Minibinder design against CcmA

The target is CcmA from Cytophagales, an integral membrane protein involved in cell shape determination.

Target sequence: MFNKLEEKKSATEMVSSTNVISKETKIVGDIRAAGNIRIEGQLEGLVESKTKIVIGDSATIKGNLQSPEMEISGKVEGEVTCSGTLYLTKTAVILGNISTQKLVIENGATFNGDCRMDAKAGMNSKSGPHEEKSQKQLVSA

Starting binder sequence: SFFTEKQIASLEKSFKENGKLIFDSKDFSGKQISSFYKFKQESGDYNFFEALKKYYEEIKKNQ

A model of the two together, with the target as the first chain:
Amino acid sequence: MFNKLEEKKSATEMVSSTNVISKETKIVGDIRAAGNIRIEGQLEGLVESKTKIVIGDSATIKGNLQSPEMEISGKVEGEVTCSGTLYLTKTAVILGNISTQKLVIENGATFNGDCRMDAKAGMNSKSGPHEEKSQKQLVSA
Amino acid sequence: SFFTEKQIASLEKSFKENGKLIFDSKDFSGKQISSFYKFKQESGDYNFFEALKKYYEEIKKNQ
């Protein structure tokens, strides 16, 4: 009884595996989930998802976020650790440090802190070597 | 400059085509991004390219 259903049941299961924290809800503590987590309210603590975290434009997070994929439109004070793609929309405000493999930023997003973009922060798969190119020549003109 | 000419061209292309700045770890270091955003914060600029222009103009004044 593995839910390998194509479209219909998969969509239904996707909806029921999405965790939503409504606007004006405040949580002090940690949330850990295998499925998606969307936060529209306030949270103080750790948010961890094995799939994706979405922080809405009204949300305020004090603490740490950890997930392979993230979309942030609200305010985060703390550490953002993303092993894949971190997307900051135009309303995002990040006060703290970011670690990710790919960073996508819309005009308007604010970031104050350090960013690390190491290859190991992304995937550990060997799809490509470290891209260790010999220094052919730096042509600045 | 915070970025090479090639990196700036890539970012400008992404912005004009997608409205976004795209930084891949294969092409950019975190230090470059952090340093530029600290400069933007100090200058109060919200637009990536306007902040770069302001920085470039300050460098030219210093000759």

All structures and effects described here are computational predictions, judged at the interface rather than measured.

The first variant, Leu21Phe/Ser25Thr, is predicted to diminish binding relative to the starting binder, which remains the baseline. On the binder's strand, position 21 keeps its backbone hydrogen bond to target Ile105. In the following loop, Thr25 still pairs with the backbone of target Gln101 and adds contact with target Asp118, but lacks the additional hydrogen bond that serine makes to that backbone. Binder Gln41 also stops packing against target Asn112. Either mutation could be responsible.

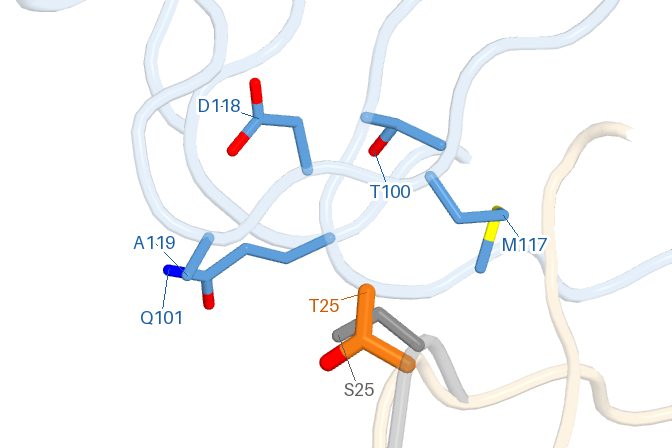
Ser25Thr near target Gln101, Met117 and Asp118, with the old side chain in gray, the new one in orange and target residues in blue. The close-ups each come from a single predicted structure, whose polar contacts are dashed; the discussion ignores those that don't recur across predictions.

With Glu5Gln/Leu21Glu, predicted binding is reduced, and the baseline stays. Position 5, in the binder's first helix, has no lasting target contact as either residue, and Glu21 retains the backbone bond to target Ile105. The contacts do not explain the loss, though a charge beside that hydrophobic target residue may be unfavorable.

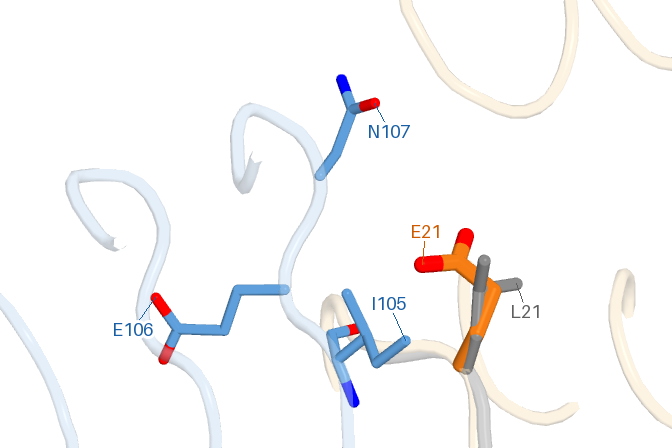
Leu21Glu beside target Ile105, Glu106 and Asn107.

Asp24Thr is predicted to be severely damaging and is discarded. Asp24 lies at the end of the binder's strand and only grazes target Gln101, Lys102 and Met117, yet with threonine the binder cannot be placed reliably on the target. The negative charge may complement target Lys102, or aspartate may help shape the adjoining loop, but such light contacts establish neither explanation.

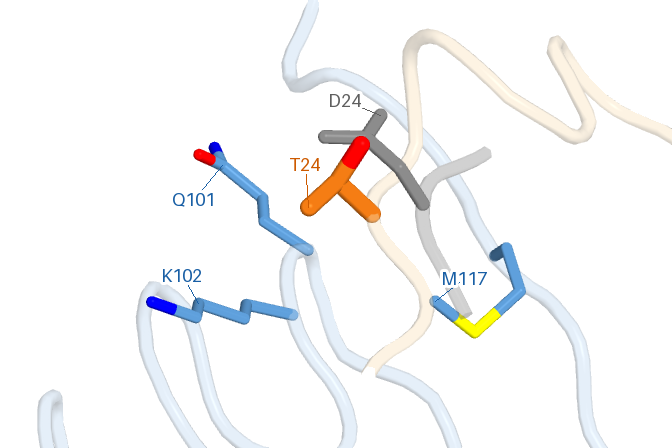
Asp24Thr with target Gln101, Lys102 and Met117.

Phe15Asn/Ser34Trp is predicted to diminish binding and is not kept. In the first helix, position 15 loses a faint contact with target Asn107. In the second, Trp34 still lies against target Asp114 and now hydrogen-bonds to it, but serine's bond to the backbone of target Cys115 is gone. Binder Ile33, Tyr37 and Gln41 also lose their packing with target Leu103, Ile105 and Asn112, respectively, which suggests that the bulky indole disturbs how this helix sits.

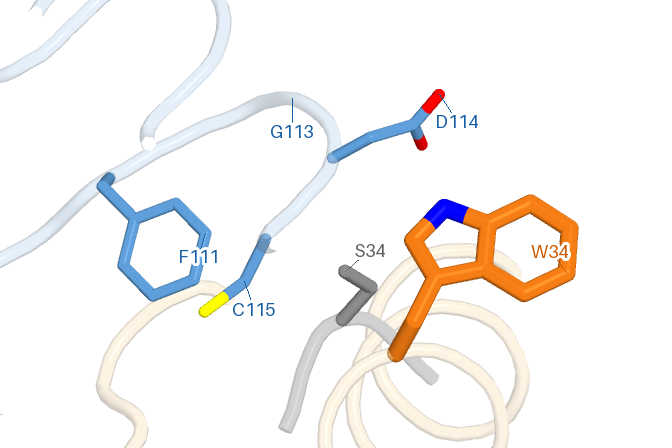
Ser34Trp near target Phe111, Asp114 and Cys115.

Phe15Leu/Gly30Gln is predicted to be advantageous and becomes the baseline. Leu15 has no persistent target contact. In the second helix, where Gly30 only skims the surface, Gln30 hydrogen-bonds to the backbone of target Cys115 and Met117 and rests against target Arg116. An amide suits exposed backbone groups and may account for the gain, although the mutations are not separated. Elsewhere, binder Asp24, Tyr37 and Lys40 gain contacts with target Lys102, Cys115 and Phe111, respectively, while some packing against target Leu103 and Ile105 is lost.

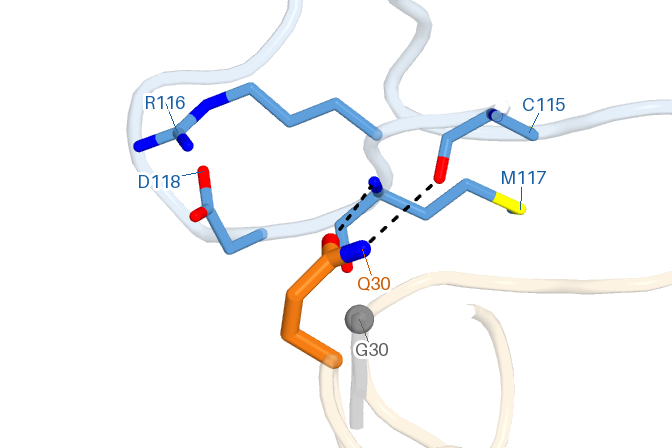
Gly30Gln with target Cys115, Arg116 and Met117, the old binder overlaid on the new pose.

Ile22Phe/Lys40Arg/Phe48Ile/Phe49Leu greatly reduces predicted binding and is dropped. No dependable model of the complex emerges, so only the old contacts offer clues. In the baseline, strand residue Ile22 lies against target Lys102 and Val104, and Lys40 in the second helix bonds to the backbone of target Phe111. In the third helix, Phe48 covers target Leu88, Ile105, Ala109, Thr110 and Phe111, while Phe49 meets target Ile105 through Asn107. Smaller side chains may cover this partly hydrophobic surface poorly, but any of the mutations could contribute.

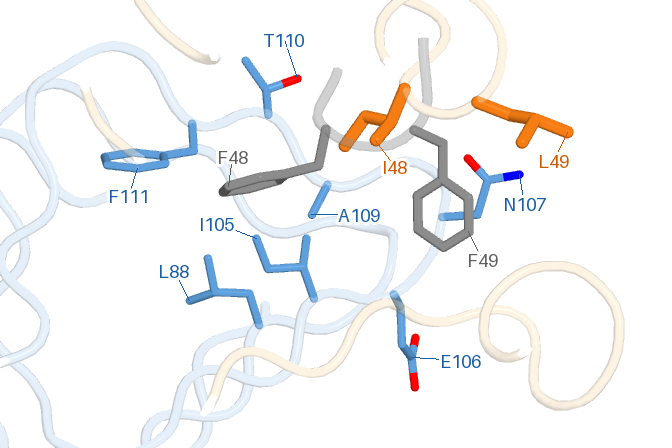
Phe48Ile/Phe49Leu near target Leu88, Ile105, Asn107 and Phe111.

Ile33Lys/Tyr46Trp is predicted to be strongly damaging, leaving the baseline in place. Loop residue Tyr46 pairs with the backbone of target Phe111, touches target Thr110 and hydrogen-bonds to target Asn112, whereas Trp46 holds no stable contact. In the second helix, Lys33 stays against target Met117 and adds a backbone bond to it. The binder shifts, making new contacts through Phe36 and Tyr37 but losing some through Gln30 and Lys40. The larger ring may not fit, or the new charge may suit its hydrophobic surroundings poorly.

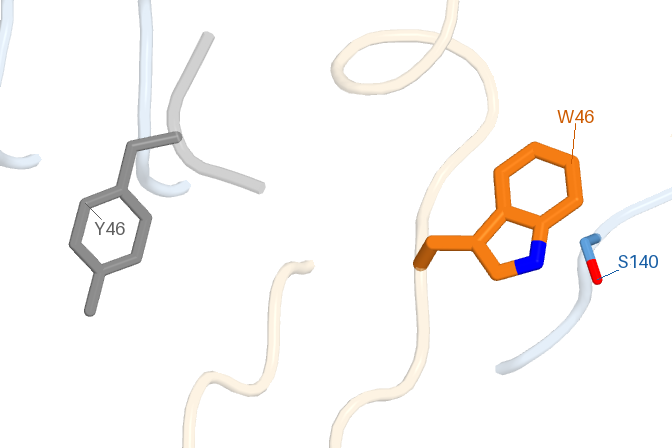
Tyr46Trp with target Ser140, the old binder overlaid on the new pose.

For Gln30Phe/Phe48Tyr, predicted binding is sharply reduced, and neither mutation is kept. Phe30 still touches target Arg116, but its ring cannot reproduce glutamine's hydrogen bonds. Tyr48 bonds to the backbone of target Ala109 and reaches target Asn107, while giving up target Leu88, Thr110 and Phe111. Among other rearrangements, binder Gly19 gains a backbone bond to target Asn107 and binder Lys40 loses its bond to target Phe111. The hydroxyl may draw the ring away from hydrophobic partners, though its effect is not isolated.

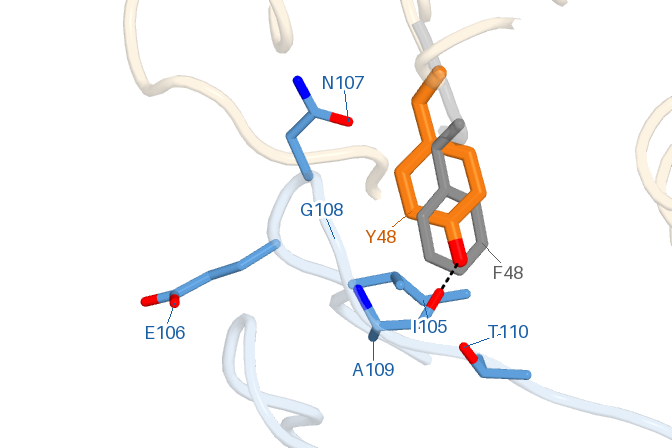
Phe48Tyr near target Ile105, Asn107 and Ala109, the old binder overlaid on the new pose.

Leu21Met/Ile33Val/Tyr37Met/Lys38Arg is predicted to boost binding, and all four mutations enter the baseline. Met21 preserves leucine's backbone bond and packing with target Ile105. Along the second helix, Val33 touches target Cys115 as well as Met117, Met37 takes over tyrosine's contacts with target Phe111 and Cys115, and position 38 still has no regular partner. Binder Phe23 regains contact with target Leu103. The slimmer nonpolar side chains may let the helix fit this hydrophobic patch more closely, but the credit belongs to the set.

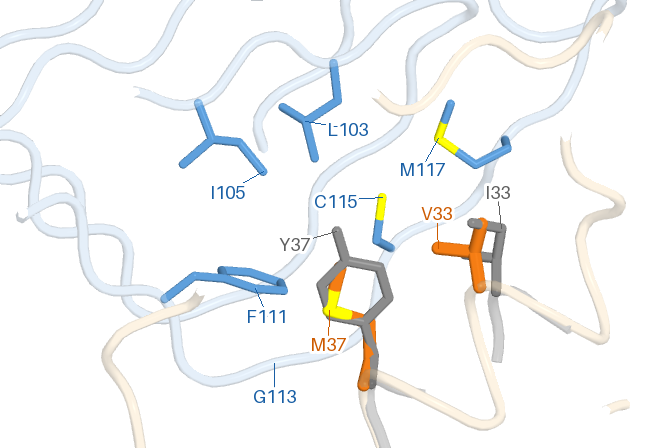
Ile33Val/Tyr37Met with target Leu103, Ile105, Phe111, Cys115 and Met117.

Asp45Ile improves predicted binding and is carried forward. Neither side chain at this loop position engages the target consistently, but nearby binder Phe48 gains a backbone hydrogen bond with target Ala109. The benefit therefore seems indirect, perhaps arising from how the loop positions the start of the third helix.

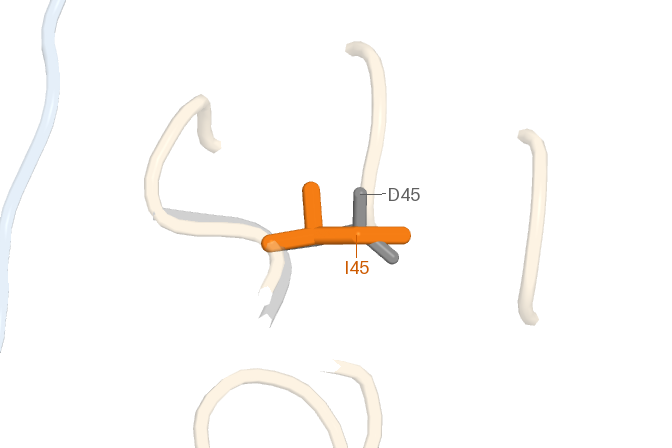
Asp45Ile, with no target residue close enough to be drawn.

Lys20Arg/Phe23Trp is predicted to diminish binding substantially, so the baseline is retained. Both positions are on the strand. Arg20 keeps contact with target Val104 but exchanges target Tyr87 for Glu106. Trp23 preserves the backbone bond to target Leu103 and the packing with target Leu103 and Ile105, and also reaches target Met117. These modest changes do not readily explain so large a loss, although crowding by the indole or the missing tyrosine contact may play a part.

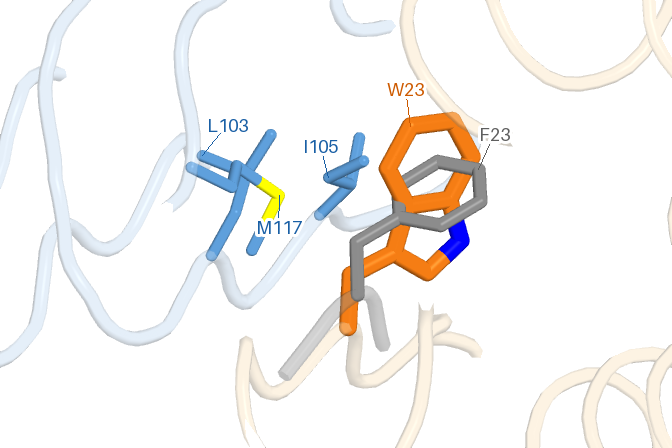
Phe23Trp beside target Leu103, Ile105 and Met117.

Gln30Gly/Asn47Asp is predicted to be advantageous and gives a new baseline. Position 30 returns to glycine, leaving only a light touch where glutamine rests against target Arg116. In the loop before the third helix, Asp47 replaces asparagine's glancing contacts with a hydrogen bond to target Asn107. The pose shifts: binder Leu15 and Gly19 also engage target Asn107, and binder Arg38 forms a salt bridge with target Asp114, while the strand loses packing with target Tyr87 and Lys102. The new polar contacts may outweigh these losses. Gln30, although part of an earlier gain, appears dispensable in this setting.

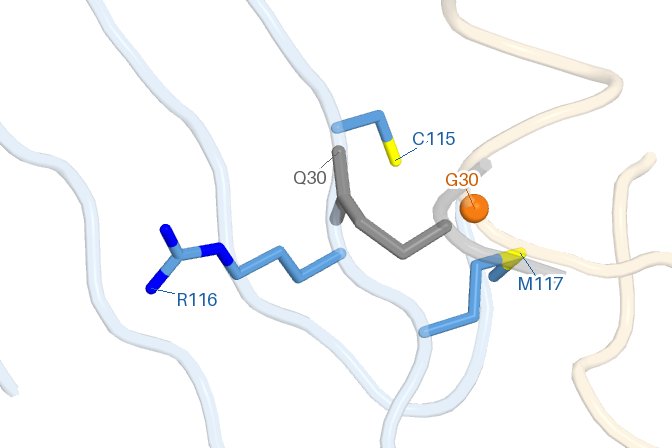
Gln30Gly with target Cys115, Arg116 and Met117, the old binder overlaid on the new pose.

Lys20Val/Val33Thr/Ser35Ile/Phe39Ala is predicted to be highly damaging and is set aside. The binder's position on the target becomes uncertain. In the baseline, Lys20 hydrogen-bonds to target Tyr87 and lies along target Val104 and Glu106, a role that short, nonpolar valine is unlikely to fill. Thr33 introduces a hydroxyl where valine meets target Cys115. Ser35 and Phe39, in the second helix, have no sustained target contacts, though replacing them could affect the binder's fold. These possible causes cannot be told apart.

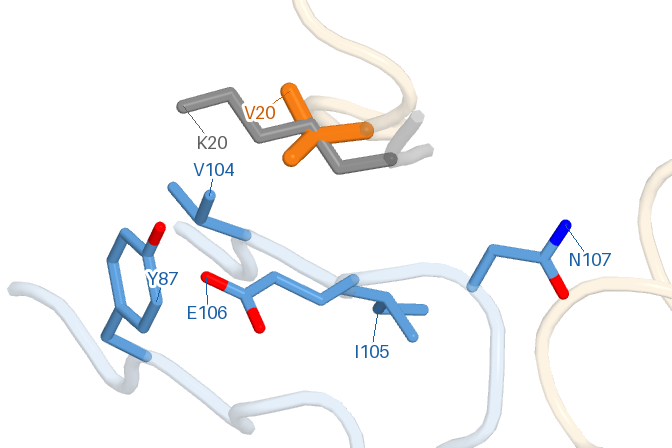
Lys20Val near target Tyr87, Val104 and Glu106.

Phe2Ile is predicted to be tolerated, with binding essentially unchanged, and is not adopted. Phe2, in the binder's N-terminal loop, only brushes target Ser134 and Gln137, and isoleucine makes no lasting contact. This peripheral touch seems to contribute little.

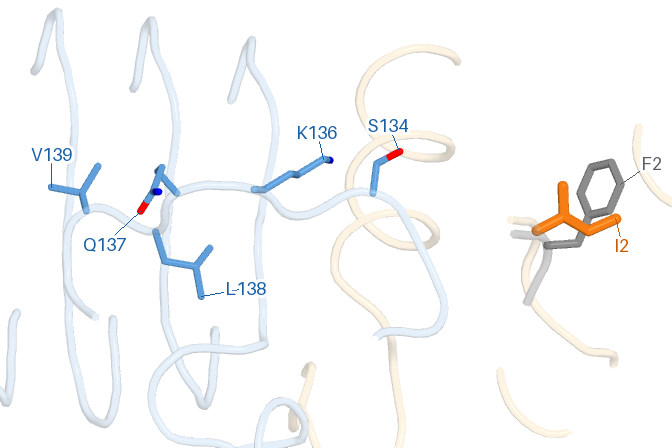
Phe2Ile near target Ser134, Lys136 and Gln137.

With Phe23Val/Asn62Asp, predicted binding is greatly reduced, and the baseline stands. Val23 keeps the backbone bond to target Leu103 and the contact with target Met117, but no longer packs against target Leu103 or Ile105. Position 62, in the third helix, has no regular target contact before or after. The likeliest cause is that valine is too short to fill the hydrophobic space occupied by the phenyl ring.

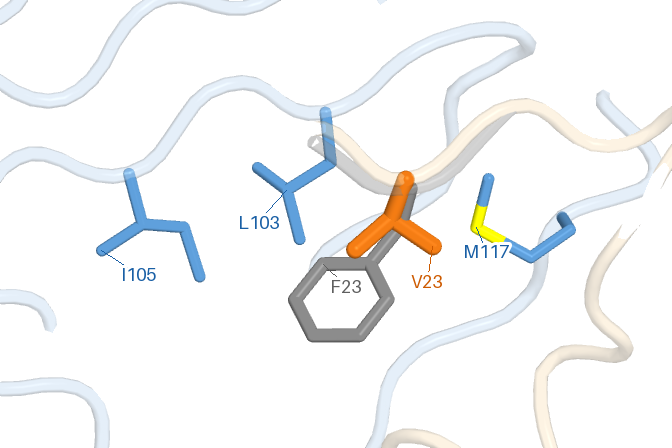
Phe23Val beside target Leu103, Ile105 and Met117.

Met21Glu/Phe28Met/Ser34Arg/Gln63Val is predicted to diminish binding severely and is not carried forward. The variant has no trustworthy bound arrangement. In the baseline, Met21 pairs with the backbone of target Ile105 and Ser34 bonds to that of target Cys115. Of the loop residues, Phe28 just reaches target Met117 and Gln63 has no stable partner. Glutamate at 21 and a large residue at 34 both echo earlier losses, making them plausible but unproven causes.

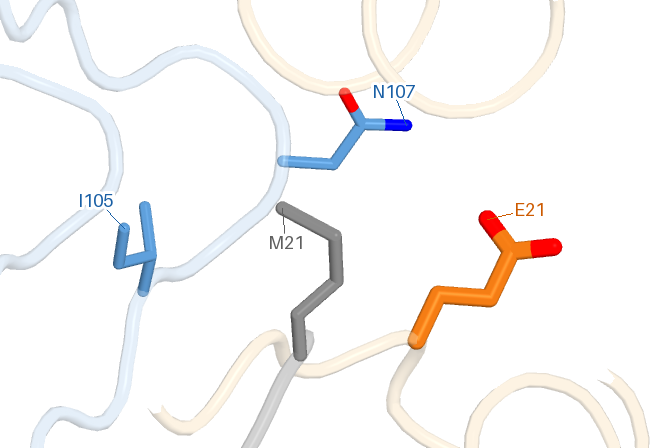
Met21Glu with target Ile105 and Asn107, the variant overlaid on the earlier design's pose.

Met21Phe is predicted to be strongly damaging, so methionine stays. The backbone bond to target Ile105 persists, and binder Lys20 even gains packing with target Tyr87, so the contacts leave the result unexplained. Here the mutation stands alone, which suggests that Phe21 also contributes to the loss in Leu21Phe/Ser25Thr. A rigid ring may be harder to accommodate than leucine or methionine.

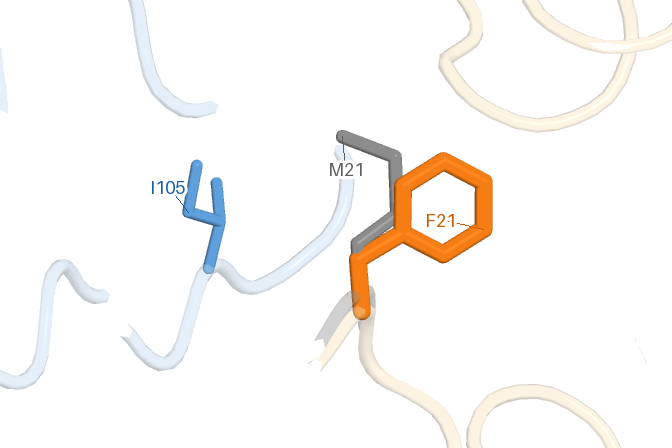
Met21Phe beside target Ile105.

The best design overall is the baseline reached with Gln30Gly/Asn47Asp. It differs from the start by Phe15Leu/Leu21Met/Ile33Val/Tyr37Met/Lys38Arg/Asp45Ile/Asn47Asp. Its predicted binding is greatly improved over the starting binder, and its interface is modelled with confidence.

Final binder sequence: SFFTEKQIASLEKSLKENGKMIFDSKDFSGKQVSSFMRFKQESGIYDFFEALKKYYEEIKKNQ

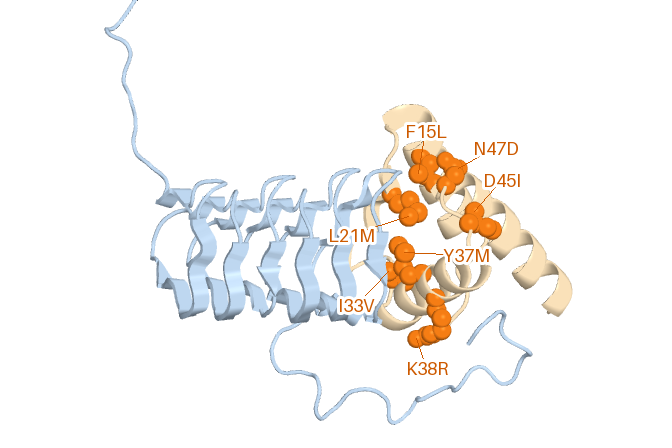
The final complex, with the target in pale blue, the binder in pale orange and side chains that differ from the start as orange spheres.

Against this target, the predictions favor a binder strand and flanking loops that pair with the target's backbone, joining binder Gly19, Met21, Phe23 and Ser25 to target Asn107, Ile105, Leu103 and Gln101, respectively. The preferred side chains are phenylalanine at 23 against target Leu103, Ile105 and Met117, lysine at 20 reaching target Tyr87 and Glu106, methionine or leucine at 21, and aspartate at 24 despite its light contact.

On the second helix, they favor moderately sized nonpolar residues at 33, facing target Cys115, and at 37, facing target Ile105 and Phe111. A small hydrogen-bonding residue fits at 34, and arginine at 38 can pair with target Asp114. Beyond it, they favor isoleucine at 45, aspartate at 47 bonding to target Asn107, and phenylalanine at 48 over target Ile105 and Ala109.

The clearest things to avoid in the binder are phenylalanine at 21 and threonine at 24, each predicted to be very damaging alone. With less certainty, because they occur alongside other mutations, the predictions also disfavor glutamate at 21, valine or tryptophan at 23, polar or charged residues at 33, bulky residues at 34, tryptophan at 46, and isoleucine or tyrosine at 48.